User: The target is Activator of Hsp90 ATPase homologue 1/2-like C-terminal domain-containing protein, from Pseudomonadota.

Target sequence: MSEKRSAPFVIERTFSAPRALVYAALTEARHLSQWMAPAGMEITQCKVDARVGGTFHYAMKARGFAAAPTMWGKWTFRELEAPRRLVAVVQFSDADGGVTRHPLAPQWPLLTLSTTTLGEAPGGTLMQVEWRALDANAGEQATFDASHAAMTMGWRATMDVLDGYLQQHK

Starting nanobody: EVQLVESGGGLVQPGGSLTLSCAASGFTFTDYIMAWYRQAPGKKRELVAGVFHDMPSAYMDSVKGRFTISRDNAKNSVYLQMNSLRAEDTAVYYCAAVDLRDNDLKYWGQGTLVTVSS

Backbone model:
Amino acid sequence: MSEKRSAPFVIERTFSAPRALVYAALTEARHLSQWMAPAGMEITQCKVDARVGGTFHYAMKARGFAAAPTMWGKWTFRELEAPRRLVAVVQFSDADGGVTRHPLAPQWPLLTLSTTTLGEAPGGTLMQVEWRALDANAGEQATFDASHAAMTMGWRATMDVLDGYLQQHK
Amino acid sequence: EVQLVESGGGLVQPGGSLTLSCAASGFTFTDYIMAWYRQAPGKKRELVAGVFHDMPSAYMDSVKGRFTISRDNAKNSVYLQMNSLRAEDTAVYYCAAVDLRDNDLKYWGQGTLVTVSS
Repeated sequence: MSEKRSAPFVIERTFSAPRALVYAALTEARHLSQWMAPAGMEITQCKVDARVGGTFHYAMKARGFAAAPTMWGKWTFRELEAPRRLVAVVQFSDADGGVTRHPLAPQWPLLTLSTTTLGEAPGGTLMQVEWRALDANAGEQATFDASHAAMTMGWRATMDVLDGYLQQHK
Repeated sequence: EVQLVESGGGLVQPGGSLTLSCAASGFTFTDYIMAWYRQAPGKKRELVAGVFHDMPSAYMDSVKGRFTISRDNAKNSVYLQMNSLRAEDTAVYYCAAVDLRDNDLKYWGQGTLVTVSS
């Protein structure tokens, strides 16, 4: 299968909140530390430097399990155009911000590119996320392409948590 | 309605073998990474092995060459074949369904105890 025939992953969600608030929720530590973790997880570290070339570096772990393993992730911002657009390179990381592979899927691309756009919608904000593998070899690209259903499930869950958070803070 | 049920744990002597099984229901099995984690008393819970679709399996270093993870999508089941067991493998072993995108431990089983002792 040729890499040039692969489509990026795309998902959309409308939130009943103003674009400025949605944008702030995606770029500010005070918001990210409250909502970013999926249900059943908690953010234990959250550092955000929201500028081009800055990073969002975080740790999370499962609630209710003593000594639960800590999972680290990092976003490196490429574009920030408040309140409508955010582009970041997304990776797994270690505690020092180093790049690591997905610990459970060794063929997952080392880096992915996330493009989030926020548009006006009746009663709120339309968020679109486009996701693509970045500099992937053929095996990594095939893994990404085979995973769109799993990515849809994960993003819907994230967007549900964000929706609940935004309702509380608007 | 989501269930992950582990079985196959027990007492085994060092050097022995054991097969753990996990039966899954209540979710779309093929959308998740299936993984085994373990927790020894007083220790943090750690990844043992994981598998997604027919992709290469992941293993922690201390079990590579001794443990094999496999999955049967038709039976919604995941297995851990454990060979050359050592005392340090003593732990409660947990089956988990893990979100590919963010490595979120979405669903966990209740665990099965493996004791490696003379």

All structures are computer models, and the effects on binding are predicted from them, not measured.

Numbering each chain sequentially, what happens with binder Leu100 to Val plus Asn103 to Asp?

Advisor: Predicted affinity decreases sharply. In the starting CDR3, Leu100 makes a backbone hydrogen bond to target His102 and rests on target Trp108, while Asn103 meets target Met71, Phe92, His102 and Pro103. The mutant has no reliable pose, and the two effects cannot be separated.

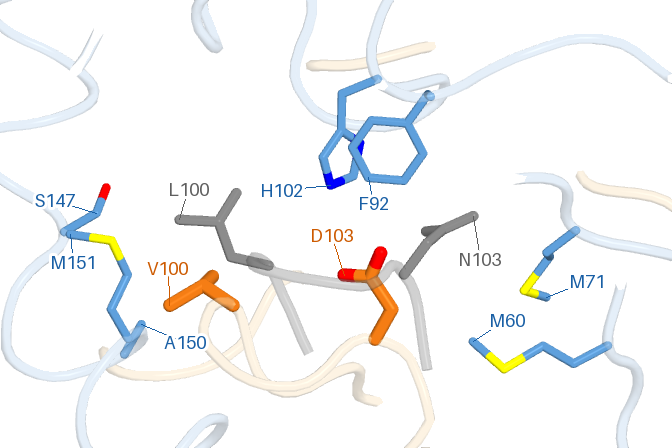
Leu100 to Val and Asn103 to Asp, overlaid on the earlier pose near target Phe92 and His102, with old side chains gray, new ones orange and target residues blue. In every panel, a dashed line is a polar contact in that particular model; the text goes by what most predictions agree on, which may be fewer bonds.

User: What about Met55 to Trp with Asn103 to Thr?

Advisor: This mutant is a far poorer predicted binder than the start. Met55 in CDR2 originally touches target Thr143, but no convincing complex now forms. The bulky indole or the branched threonine could be responsible.

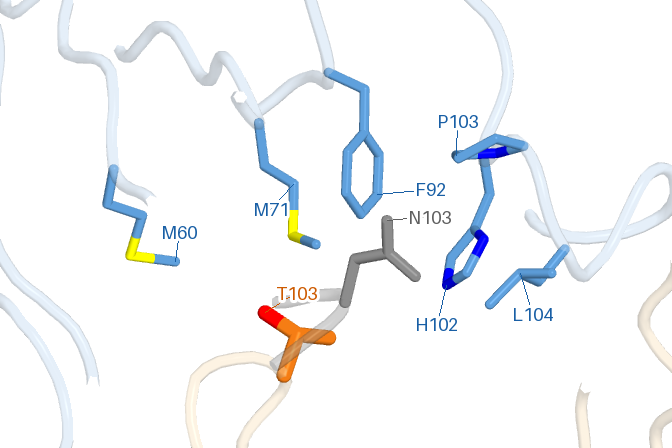
Asn103 to Thr, overlaid on the earlier pose near target Phe92, His102 and Pro103.

User: And Asp31 to Leu with Asp104 to Glu?

Advisor: A large predicted gain makes this the best design so far. In CDR1, Asp31 only grazes a target helix, whereas leucine settles against its Ala149 and Met153. In CDR3, the longer Glu104 keeps target Pro38 and also reaches Met41. Both plausibly cover more nonpolar surface, though neither can be credited alone.

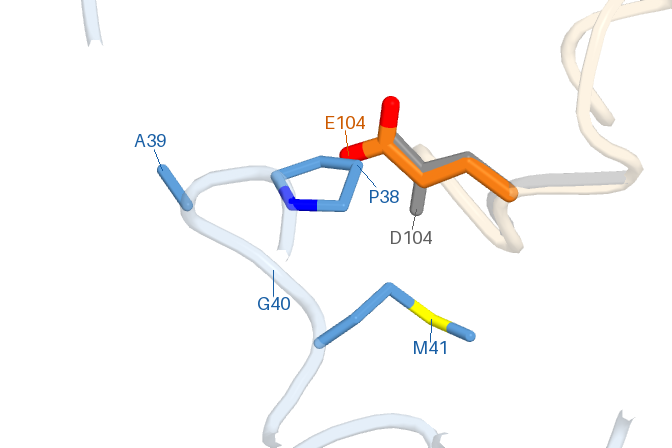
Asp104 to Glu beside target Pro38 and Met41.

User: On that design, what does Leu100 to Val do alone?

Advisor: It causes a large predicted loss, with no dependable pose. Valine is shorter and branches next to the backbone, so it may miss target Trp108 or disturb the hydrogen bond to target His102.

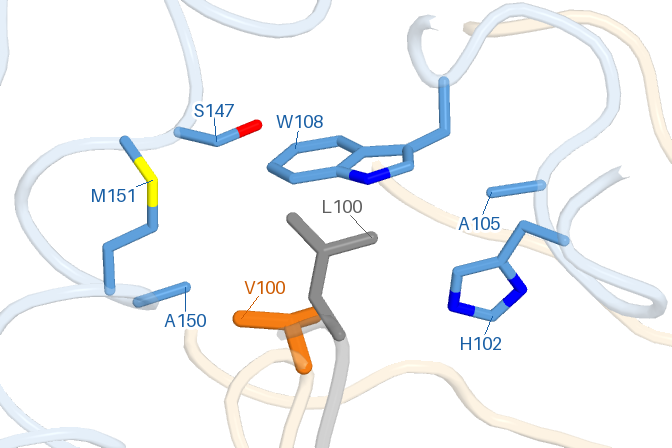
Leu100 to Val, overlaid on the earlier pose near target His102 and Trp108.

User: How does Glu104 to Ile fare?

Advisor: It is superior by the score and becomes the best design so far. Isoleucine keeps target Met41 and trades Pro38 for Met60; a hydrocarbon probably suits these methionines better than a carboxylate does. Elsewhere, binder Tyr94, Arg101 and Trp108 gain contacts with target Phe65, Gly154 and Gly64, respectively.

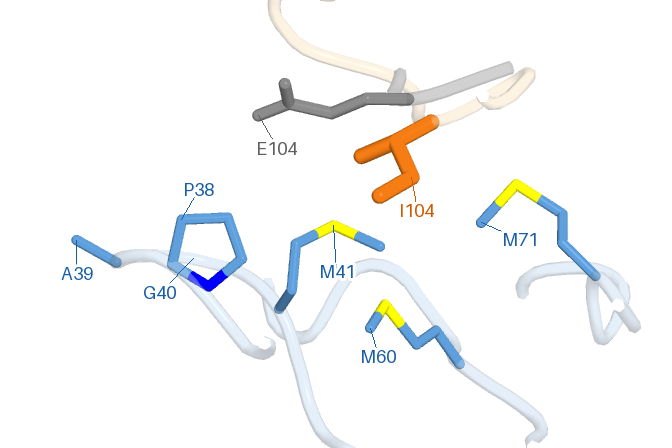
Glu104 to Ile among target Pro38, Met41 and Met60.

User: What follows from Ala35 to Met?

Advisor: Predicted affinity decreases greatly. Ala35 in CDR1 sits against target Leu104, and the mutant cannot be placed with confidence. There is probably too little room for a long side chain.

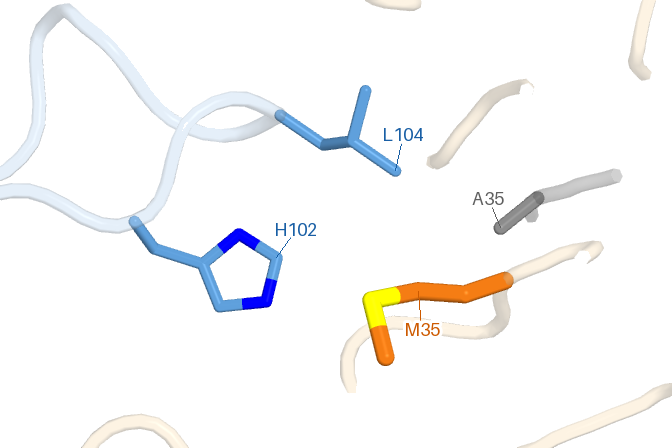
Ala35 to Met near target His102 and Leu104.

User: What about Leu31 to Trp with Pro56 to Gln?

Advisor: The pair is far inferior by the score. Leu31 had contacted target Ala149 and Met153, and Pro56 in CDR2 target Gln107; now the pose is uncertain. Tryptophan may crowd the helix, or losing proline may loosen CDR2.

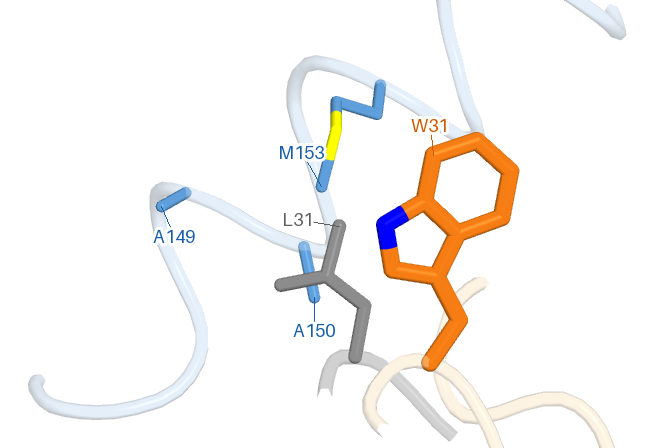
Leu31 to Trp beside target Ala149, Ala150 and Met153.

User: And Val98 to Thr?

Advisor: The predicted loss is large. This CDR3 residue still touches target Leu104, but a hydroxyl replaces a methyl, which is probably costly against a nonpolar side chain. Binder Tyr37 and Arg45 also lose target Pro69 and Phe65, respectively, while contacts shift around binder Leu31 and Phe52.

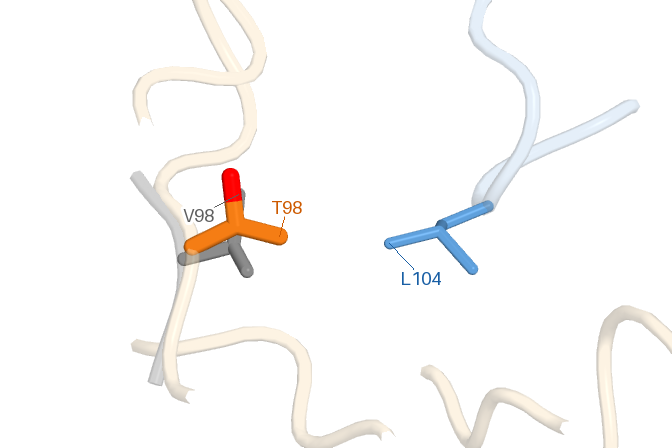
Val98 to Thr beside target Leu104.

User: How about Ala58 to Gly with Ile104 to Val?

Advisor: Predicted affinity is essentially unchanged, so Ala58 and Ile104 stay. Ala58 in CDR2 lies against target Leu104 and Pro106, which glycine only brushes. Val104 retains target Met41 and exchanges Met60 for Pro38. Together, the smaller residues appear tolerated.

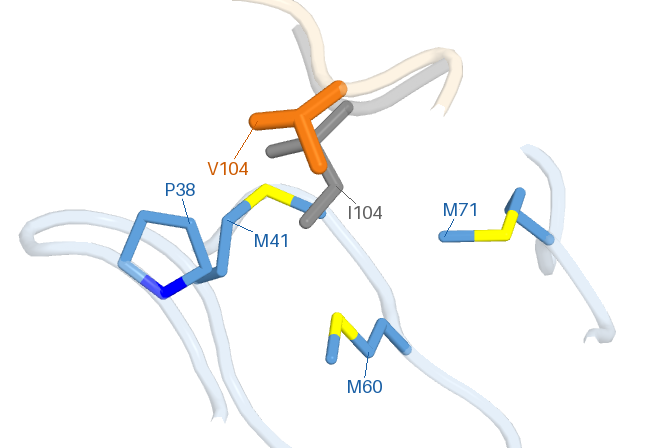
Ile104 to Val among target Pro38, Met41 and Met60.

User: What do Asn103 to Phe and Lys106 to Val do?

Advisor: They give a much poorer predicted binder, without a trustworthy pose. Asn103 had nestled against target Phe92, His102 and Pro103, while Lys106 had no lasting contact. The ring may not fit, though valine could also reshape CDR3.

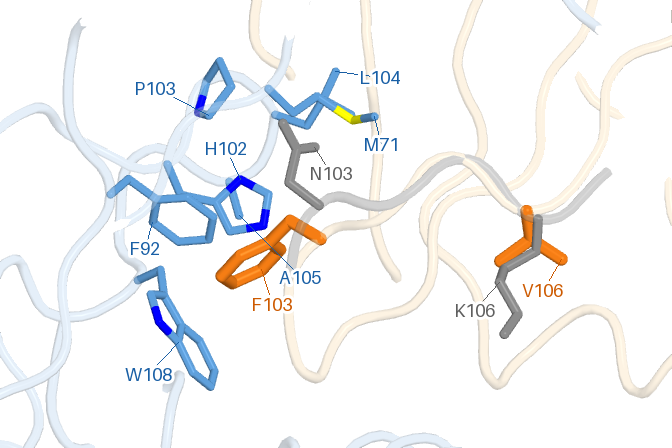
Asn103 to Phe and Lys106 to Val, overlaid on the earlier pose near target Phe92, His102 and Pro103.

User: And Leu100 to Gly?

Advisor: Predicted affinity decreases steeply, and no clear pose emerges. Glycine removes the side chain that meets target Trp108 and Ala150, and may loosen the backbone that bonds to target His102. As with valine, the position seems to need leucine's reach.

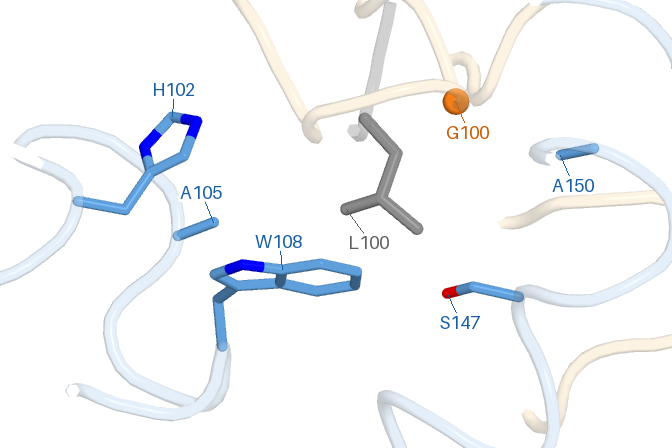
Leu100 to Gly near target His102, Trp108 and Ala150.

User: What about His53 to Val with Leu105 to Ile?

Advisor: Predicted affinity increases, making this the best design so far. Binder residue 105 in CDR3 moves from target Phe65 to Met71, while residue 53 in CDR2 has no stable contact before or after. Binder Met55 gains target Ala105, binder Trp108 shifts from target Ala62 and Gly64 to Pro69, and binder Tyr94 loses target Phe65. These exchanges do not clearly explain the gain.

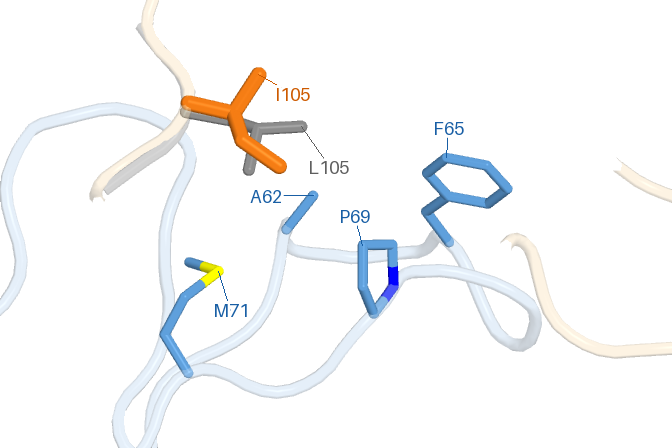
Leu105 to Ile near target Phe65, Pro69 and Met71.

User: From there, how does Ala35 to Leu fare?

Advisor: It is far inferior by the score. Alanine fits against target Leu104, but leucine, like methionine, leaves the binding arrangement unresolved. Both are hydrophobic, so size is the likely problem.

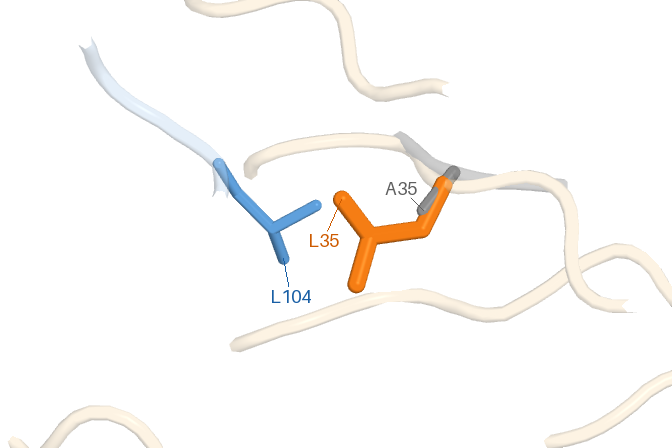
Ala35 to Leu, overlaid on the earlier pose beside target Leu104.

User: And Asp99 to Tyr?

Advisor: The mutant is about level by the score, so Asp99 stays. This CDR3 aspartate skims target His102 and Gly154, whereas tyrosine lies against Met153 and Gly154. Binder Arg101, however, loses its hydrogen bond to the target Gly154 backbone, perhaps cancelling the benefit.

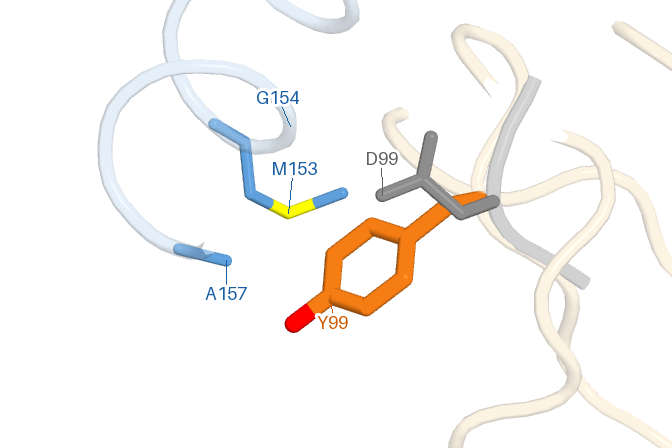
Asp99 to Tyr beside target Met153 and Gly154.

User: What does Ile33 to Asn do?

Advisor: It brings a large predicted loss. Ile33 in CDR1 helps enclose target Leu104, and with asparagine no credible pose remains. A polar amide probably suits that hydrophobic contact poorly.

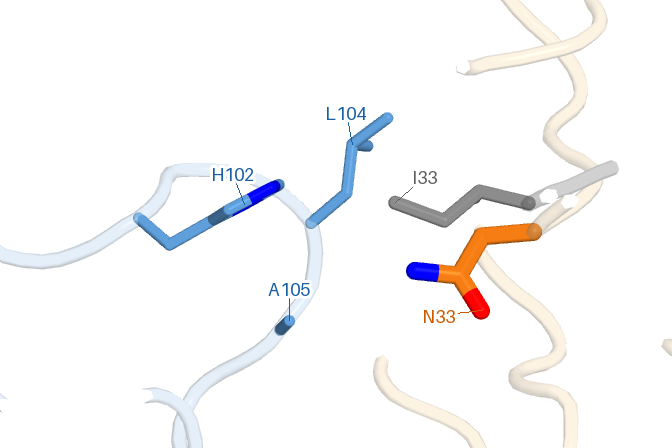
Ile33 to Asn near target His102, Leu104 and Ala105.

User: How about Leu31 to Asp with Asn103 to Thr?

Advisor: This is a poorer predicted binder. Asp31 keeps target Met153 but loses Ala149, while Thr103 retains asparagine's partners and adds target Leu104. Binder Phe52 and Leu100 gain target Ser147, but binder Ala35, Tyr37 and Leu47 lose contacts. Neither substitution is isolated, though threonine evidently permits a modelled complex here.

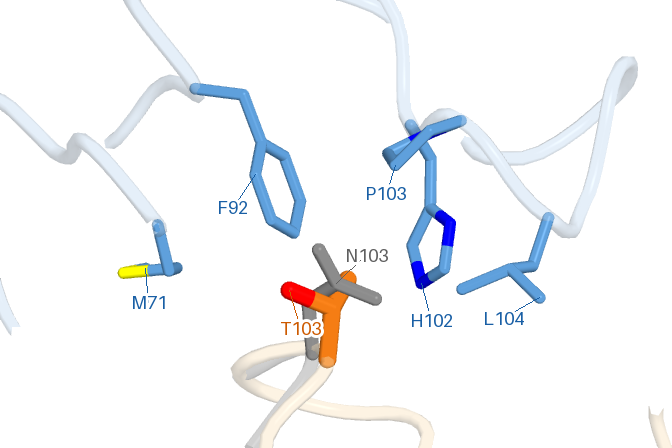
Asn103 to Thr among target Phe92, His102, Pro103 and Leu104.

User: And Val98 to Pro?

Advisor: Predicted affinity decreases. Proline still meets target Leu104, but binder Asn103 loses target Pro103. The ring preserves nonpolar character, yet its constrained backbone may shift CDR3.

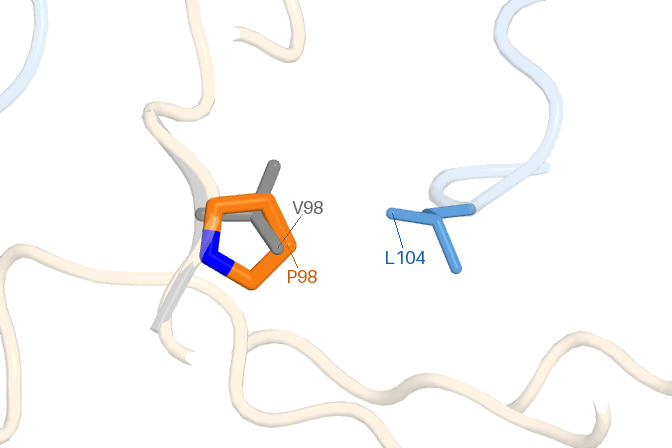
Val98 to Pro beside target Leu104.

User: Which design is best overall, and what does this target want?

Advisor: The best combines Asp31 to Leu, His53 to Val, Asp104 to Ile and Leu105 to Ile, and is a far better predicted binder than the start, with a confidently modelled interface.

Its sequence: EVQLVESGGGLVQPGGSLTLSCAASGFTFTLYIMAWYRQAPGKKRELVAGVFVDMPSAYMDSVKGRFTISRDNAKNSVYLQMNSLRAEDTAVYYCAAVDLRDNIIKYWGQGTLVTVSS

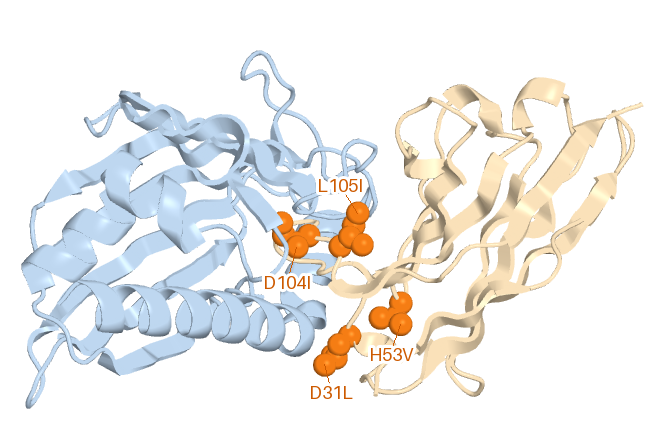
The whole final complex, with the target pale blue, the binder pale orange and side chains that differ from the start as orange spheres.

The predictions favor a snug nonpolar pocket around target Leu104, built from binder Ile33, Leu47, Val98 and a small Ala35. In CDR3, they favor Leu100 against target Trp108, a compact Asn103 beside target Phe92, and a branched hydrophobic residue at 104 facing target Met41 and Met60. Binder Arg101 and Arg45 supply hydrogen bonds to target Thr158 and Ala67, respectively, though neither is varied. Binder Leu31, Val53 and Ile105 are supported only as parts of paired substitutions.

The predictions argue against enlarging binder position 35, shortening 100, placing polar groups at 33 or 98, or putting proline at 98.